Target, methylthioribose kinase from Bacillaceae: MIQRFILLGEGYTDLYELFEIARTNQRRLLRLVQLDTVISGQKKSSLVVILQPAEPGKLMPLYLSLEGVYPPEEKETERYQLFEQLSHELDAPIHRLEVKPSADFNELELYFQYVIGVLRLNRFIPPLQ

Starting antibody Fv, each chain numbered sequentially: VH: QVQLQESGPGLVKPSETLSLTCTVSGFSVSDDFWHWVRQAPGKGLEWLGVISPSGSTRYNTPFTSRLTISVDTSKNQFSLKLSSVTAADTAVYYCARSDNGGFDHWGQGTLVTVSS VL: EIVLTQSPDFQSVTPKEKVTITCRASQSVSSRLHWYQQKPDQSPKLLIKHASTLESGIPSRFSGSGSGTDFTLTINSLEAEDAATYYCQQGYSTLRTFGQGTKLEIK

Modelled complex:
């Protein structure tokens, strides 16, 4: 199921590719999001980069990494320090939410629809038109 | 309508601590990146440091031992403390907000003179 | 530390003329270069973000270009109100830096 005006990504396994998407698209960067959850039995966070549409009427890109990082209250890691450095570099706040684990969903597409719904409910993306 | 206003003493004695506060209205201080920038009389702009929404800081290299930037979320303010001042610290001090690249909102600036 | 060098330091110009100010970075800053205008006794005002993006409310006579190490601010038809000091600022490093400034005066 496709959300209107949002390009649903399949997620990225490489966190550094996600960061480079944010860097190369800073002009269109809407939001950096940290989804606090459980990944493989561990308290971790999935990271999201949300961009404005490339042009009026185009879809809003949403890039999600399911690989995850430890949040700072769980463990200090170089990966999270790189995310925080990215936030400082781009003048882009990290917005945090708690979400259900992706393992609770039978299909990855259903999880993405759930995540989009949570982002919209919290006003991190605009409402449906 | 984001508005920033600096406040604090205009005169500080050498070796003492310069302390300024920026009051933010129209936005929550916990939502953005907040900077201090200064300008000595007749000189250019000098970036001092920043505090993030999470409370992490970055300070310009010459100031790492003397500068502290902090936030008071209950008053919607952020603050500057610069210790061990000399006449070279005489400047107009600005608070500023950054969003996605540039400093898009600035306070009016406050002159701080370091003199006996 | 990323050093930004502006050119010229000072320029006296006639209204209606085209003015060009350059900013050179000591290393690549990609497109993360911003321009500010500061009139006497006023706070700086953001003109251009990301080398070329004009801020809302800024007259279209202002434009910016460049990438990497070499950047240009252009005022296509100078107005008397444009007499000010102009600064570039890099946002590539988490440690921000400003250029030394370029003062424009009107003849």
């Amino acid at each position: 199921m496709i959300q209107r005006f949002i390009l649903l990504g399949e997620g990225y396994t490489d966190l550094y590719e996600l960061f480079e998407i944010a860097r190369t698209n800073q002009r269109r960067l809407l939001r950096l999001v940290q989804l606090d959850t459980v990944i493989s039995g561990q308290k971790k966070s999935s990271l999201v980069v949300i961009l404005q549409p490339a042009e009026p009427g185009k879809l809003m890109p949403l890039y999600l990494s399911l690989e995850g990082v430890y949040p700072p209250e769980e463990k200090e890691t170089e990966r999270y320090q790189l995310f925080e450095q990215l936030s400082h570099e781009l003048d882009a706040p990290i917005h945090r939410l708690e979400v259900k684990p992706s393992a609770d969903f039978n299909e990855l597409e259903l999880y993405f629809q759930y995540v989009i719904g949570v982002l919209r409910l919290n006003r991190f993306i605009p409402p449906l038109q | 309508q984001v508005q920033l206003q600096e406040s604090g003493p205009g005169l500080v004695k050498p070796s003492e601590t310069l302390s300024l506060t920026c009051t933010v209205s129209g936005f929550s201080v916990s939502d953005d990146f907040w900077h201090w920038v200064r300008q000595a009389p007749g000189k250019g702009l000098e970036w001092l440091g920043v505090i993030s929404p999470s409370g992490s800081t970055r300070y310009n290299t010459p100031f790492t031992s003397r500068l502290t930037i902090s936030v008071d979320t209950s008053k919607n303010q952020f603050s500057l403390k610069l210790s061990s001042v000399t006449a070279a610290d005489t400047a107009v001090y600005y608070c500023a907000r950054s969003d996605n690249g540039g400093f898009d909102h600035w306070g009016q600036g406050t002159l701080v003179t370091v003199s006996s | 530390e990323i050093v930004l060098t502006q050119s010229p330091d000072f320029q006296s110009v006639t209204p209606k003329e085209k003015v060009t100010i350059t900013c050179r970075a000591s290393q690549s800053v990609s497109s993360r270069l911003h321009w500010y205008q500061q009139k006497p006794d006023q706070s700086p005002k953001l003109l251009i973000k990301h080398a070329s993006t004009l801020e809302s409310g800024i007259p279209s006579r202002f434009s910016g270009s460049g990438s990497g190490t070499d950047f240009t601010l252009t005022i296509n038809s100078l107005e008397a109100e444009d007499a000010a000091t102009y600064y570039c600022q890099q946002g590539y490093s988490t440690l921000r830096t400003f250029g030394q400034g370029t003062k424009l005066e009107i003849k």

Every structure and binding effect here is computed, not measured.

## Step 1

What happens with heavy S54W/S56T and light S52D?

Prediction: The modelled interface deteriorates sharply. In the starting template, both heavy serines hydrogen-bond to target E84, heavy S56 also to target H88, and light S52 to target R27. The variant has no reliable pose; tryptophan may be too bulky, but no edit can be singled out.

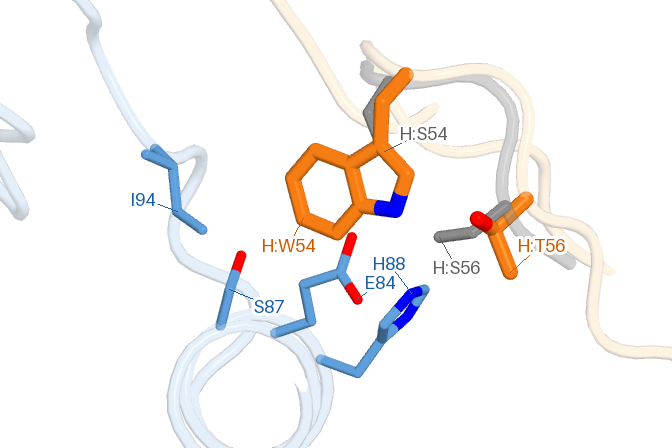
Heavy S54W/S56T near target E84 and H88, with old side chains gray, new ones orange and target residues blue. Here and below, any dashes link polar atoms that lie close in one sampled model; the description keeps to bonds found in a majority of the models.

## Step 2

How do heavy F33N and light R96Y fare?

Prediction: They underperform in silico. Heavy F33 lies against target S87, H88 and D91 through P93, while light R96 salt-bridges target D91 and hydrogen-bonds to the target H88 backbone. New contacts are uncertain, but losing the ring or the charge could explain the decline.

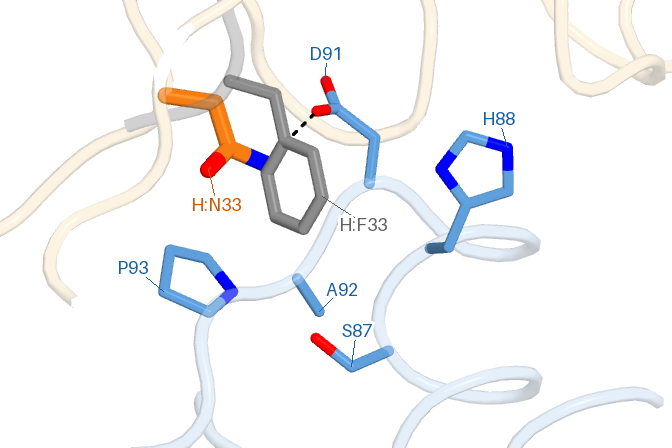
Heavy F33N beside target S87, H88 and P93.

## Step 3

What about heavy F33R/S54M with light R96Q?

Prediction: A much weaker binder is expected, with no settled pose. Heavy F33 trades its packing ring for a charge, methionine cannot replace the hydroxyl bonding to target E84, and neutral glutamine cannot salt-bridge target D91.

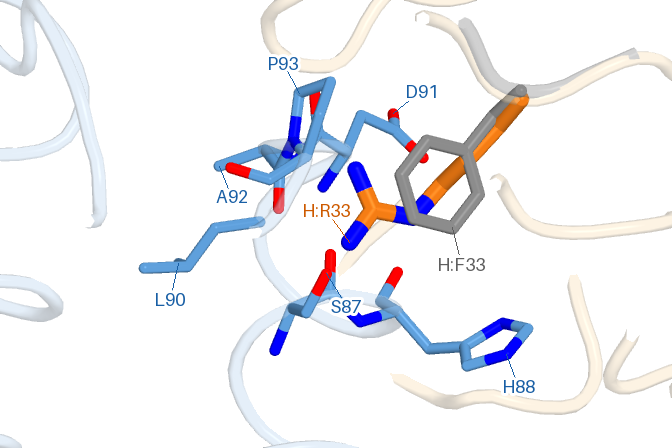
Heavy F33R overlaid on the template pose, near target H88, D91 and P93.

## Step 4

What follows from heavy R58Y and light R96K?

Prediction: The pair is predicted to be very damaging. Heavy R58 rests against target H88, and the variant cannot be placed reliably. Lysine keeps the charge of light R96 but may not bridge target D91 and the H88 backbone as branched arginine does.

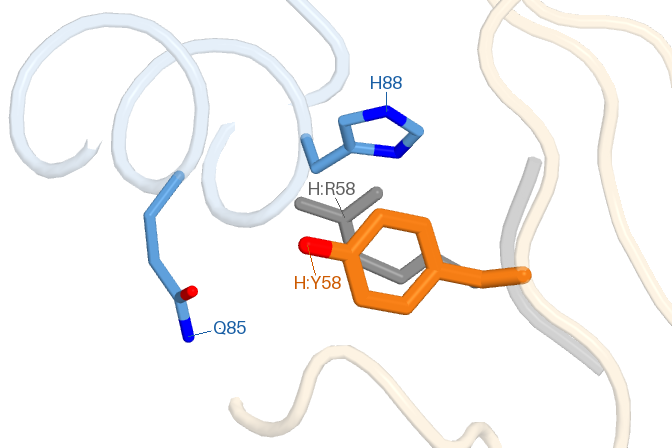
Heavy R58Y on the template pose, beside target Q85 and H88.

## Step 5

What does heavy S54R/S98D/G101H do?

Prediction: It is predicted to impair binding severely. In CDR-H3, heavy S98 and the G101 backbone hydrogen-bond to target D91. The new arrangement is unresolved, but aspartate could repel that acid and histidine crowd it. The heavy S54 hydroxyl facing target E84 also goes.

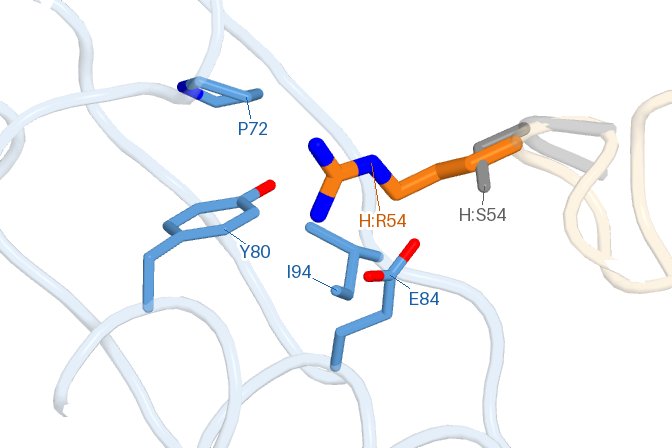
Heavy S54R on the template pose, near target Y80 and E84.

## Step 6

How does binding respond to heavy H35R/V50H and light R96Y?

Prediction: The variant underperforms badly in silico and finds no convincing pose. Heavy H35 and V50 only graze target D91 and H88, respectively. Larger replacements may crowd the site, while tyrosine removes the salt bridge to target D91.

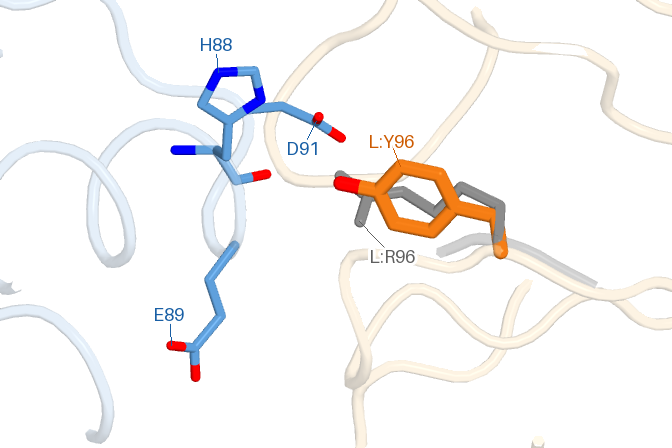
Light R96Y on the template pose, facing target H88, E89 and D91.

## Step 7

And heavy P53T/S54N with light R96S?

Prediction: This is expected to be a far weaker binder. The heavy edits alter residues touching target P93 and E84, and serine seems too short to replace light R96 at target D91. Without a dependable pose, this remains inference.

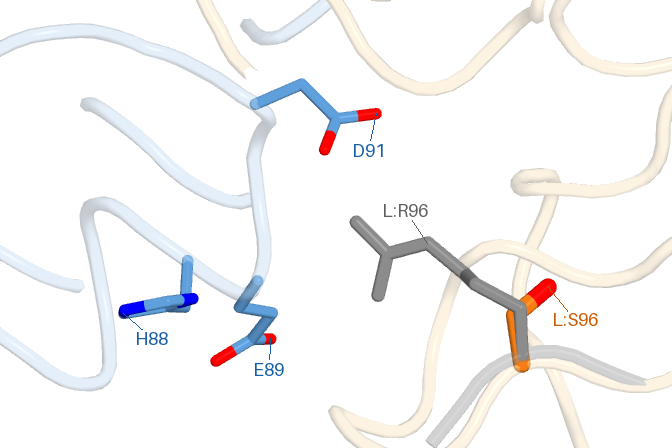
Light R96S on the template pose, with target H88, E89 and D91.

## Step 8

What comes of heavy S56A/N100R and light R32K?

Prediction: The modelled interface deteriorates greatly. Heavy N100 bonds to the backbone of target Q26 and D91; light R32 bonds to target R23 and Q26 and salt-bridges target E89. Heavy S56 also loses its hydroxyl, and no trustworthy pose separates these effects.

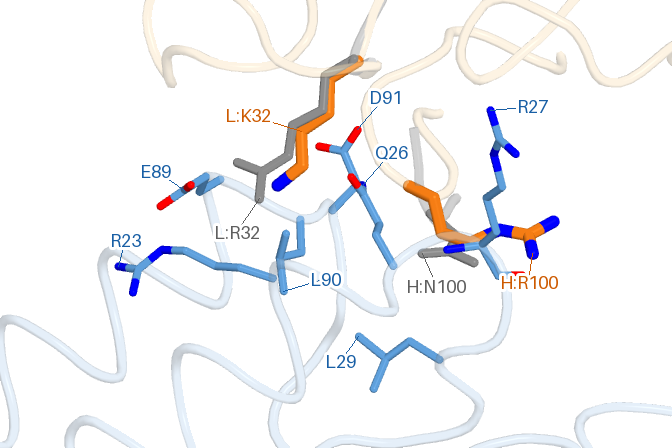
Heavy N100R and light R32K on the template pose, near target R23, Q26, E89 and D91.

## Step 9

Where do heavy S98G and light R32A lead?

Prediction: They are predicted to improve binding greatly, and become the template. Heavy G98 now only brushes target D91, and light A32 keeps just a faint contact with target Q26. Light H50 and S52 lose their hydrogen bonds to target R27.

In exchange, heavy H35 bonds to target D91, heavy R58 bonds to target H88, and the heavy N100 backbone switches from target D91 to L90. Smaller side chains may let the antibody settle differently, though neither edit is tested alone.

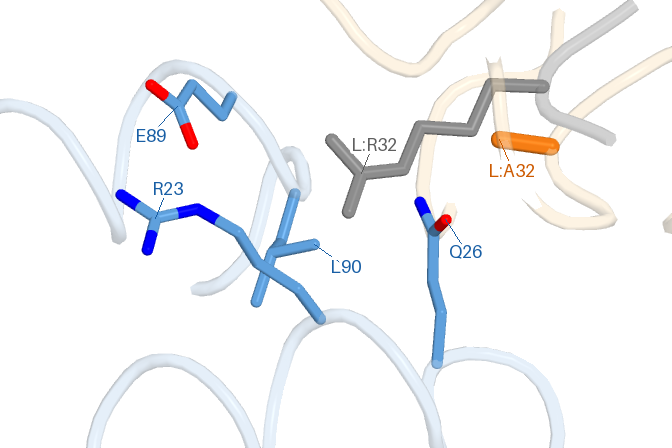
Light R32A near target R23, Q26 and E89.

## Step 10

On this template, what do heavy F33N and light T94P do?

Prediction: They are predicted to be highly damaging, leaving the pose uncertain. The heavy F33 ring again disappears, and proline cannot supply the hydroxyl of light T94, a residue now hydrogen-bonded to target Q85.

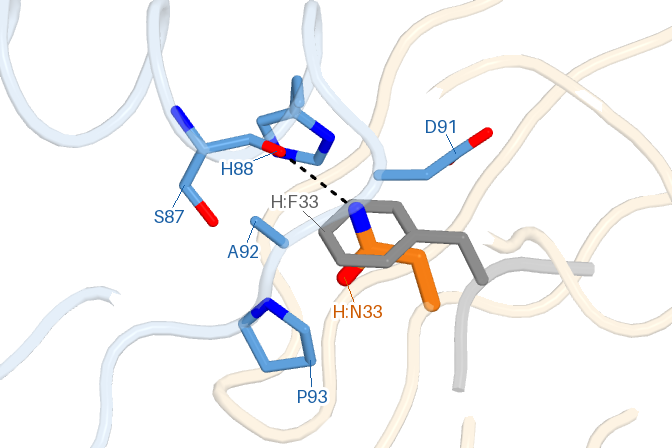
Heavy F33N against target H88, D91 and P93.

## Step 11

What if those positions take heavy F33Y and light T94E?

Prediction: A much weaker binder is expected. Tyrosine keeps the packing and adds hydrogen bonds to target S87 and the H88 backbone. However, light E94 loses the bond to target Q85 and sits against target E89, where like charges may repel. Heavy N100 also loses its bond to the target Q26 backbone.

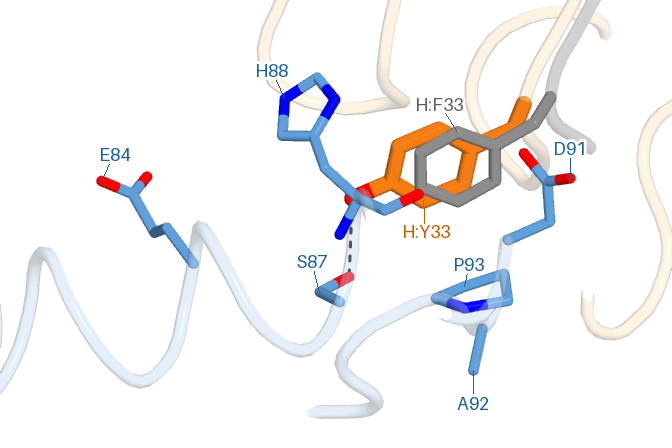
Heavy F33Y beside target S87, H88 and P93.

## Step 12

How do heavy D31L/D99K and light R96N compare?

Prediction: They underperform the template by far in silico. Heavy D31 skims target P93, and heavy D99 skims target L90 and D91. No clear pose emerges, but light R96 seems the likelier loss, since it holds target D91 and the backbone of target H88 and E89.

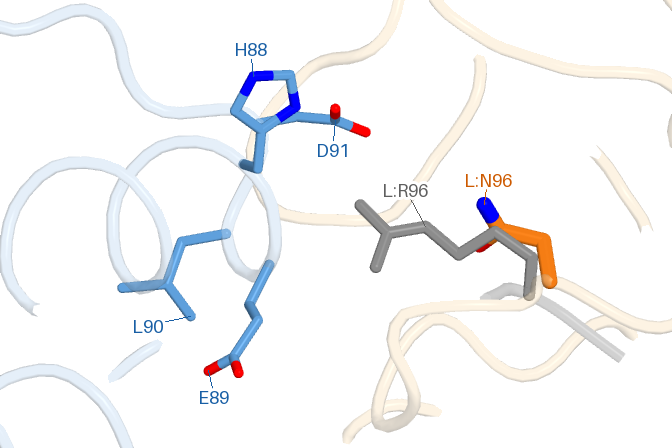
Light R96N near target H88, E89 and D91.

## Step 13

What is the effect of heavy T57I/D99Q and light T53E?

Prediction: The set is predicted to be advantageous and is carried forward. Before and after, contacts are marginal: heavy position 57 with target H88, heavy 99 with target L90 and D91, and light 53 with target R27. Contacts do not explain the gain, though removing an acid near target D91 and adding one near target R27 may improve charge matching.

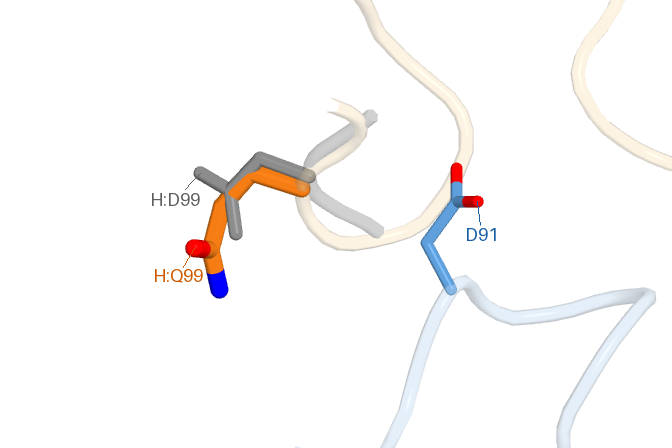
Heavy D99Q beside target D91.

## Step 14

What does heavy S56N/G98R bring?

Prediction: It is predicted to impair binding greatly. Heavy S56 hydrogen-bonds to target H88, and heavy G98 lies at the edge of target D91. Arginine might attract that acid but may lack room; the variant's placement is unresolved.

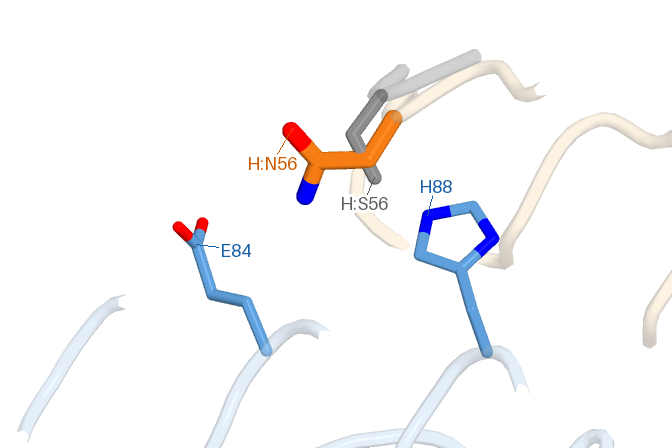
Heavy S56N on the template pose, near target E84 and H88.

## Step 15

What results from heavy D32A/I57T and light T94S?

Prediction: The modelled interface improves, and the edits are kept. Light S94 retains the bond to target Q85 and nestles against target H88 and E89, while heavy R58 gains a bond to target Q85. Heavy A32 grazes target P93, where aspartate had no steady contact, and heavy 57 reverts to threonine, still hardly touching target H88. A closer fit is plausible, but the edits share the credit.

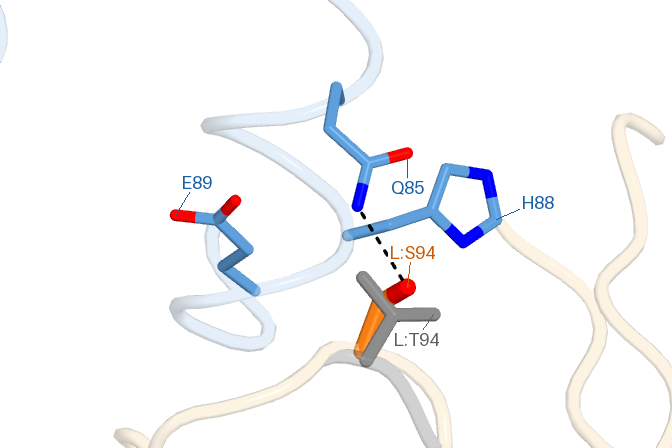
Light T94S with target Q85, H88 and E89.

## What does this target want?

The best design, expected to bind far more strongly than the start, carries heavy D32A/S98G/D99Q and light R32A/T53E/T94S: VH: QVQLQESGPGLVKPSETLSLTCTVSGFSVSDAFWHWVRQAPGKGLEWLGVISPSGSTRYNTPFTSRLTISVDTSKNQFSLKLSSVTAADTAVYYCARGQNGGFDHWGQGTLVTVSS VL: EIVLTQSPDFQSVTPKEKVTITCRASQSVSSALHWYQQKPDQSPKLLIKHASELESGIPSRFSGSGSGTDFTLTINSLEAEDAATYYCQQGYSSLRTFGQGTKLEIK

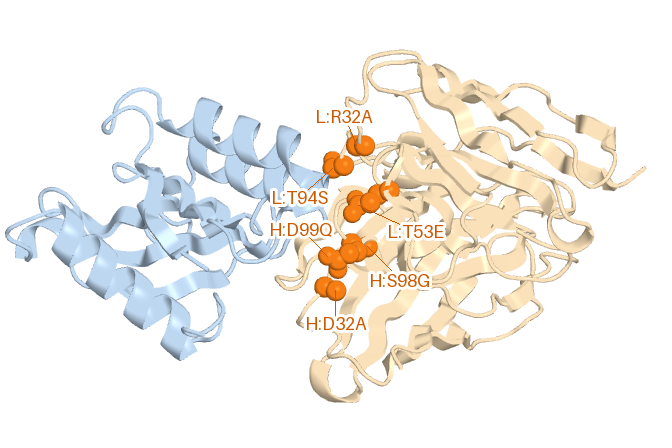
The final complex, target pale blue and binder pale orange, with side chains that differ from the start as orange spheres.

The predictions favor surrounding target D91 with hydrogen-bond donors: light R96, heavy H35 and the heavy G101 backbone. They favor phenylalanine at heavy 33 for packing, alongside heavy P53 at target P93. Polar side chains at heavy S56, heavy R58 and light S94 engage the target helix at Q85 and H88, while heavy N100 and light H50 meet the region around target Q26.

Small residues at heavy 98 and light 32 are favored as a pair, even at the cost of hydrogen bonds. The predictions suggest avoiding bulk at heavy 98 and acids beside target E89 or D91. Every variant replacing light R96 or heavy F33 underperforms in silico, although each also carries other edits.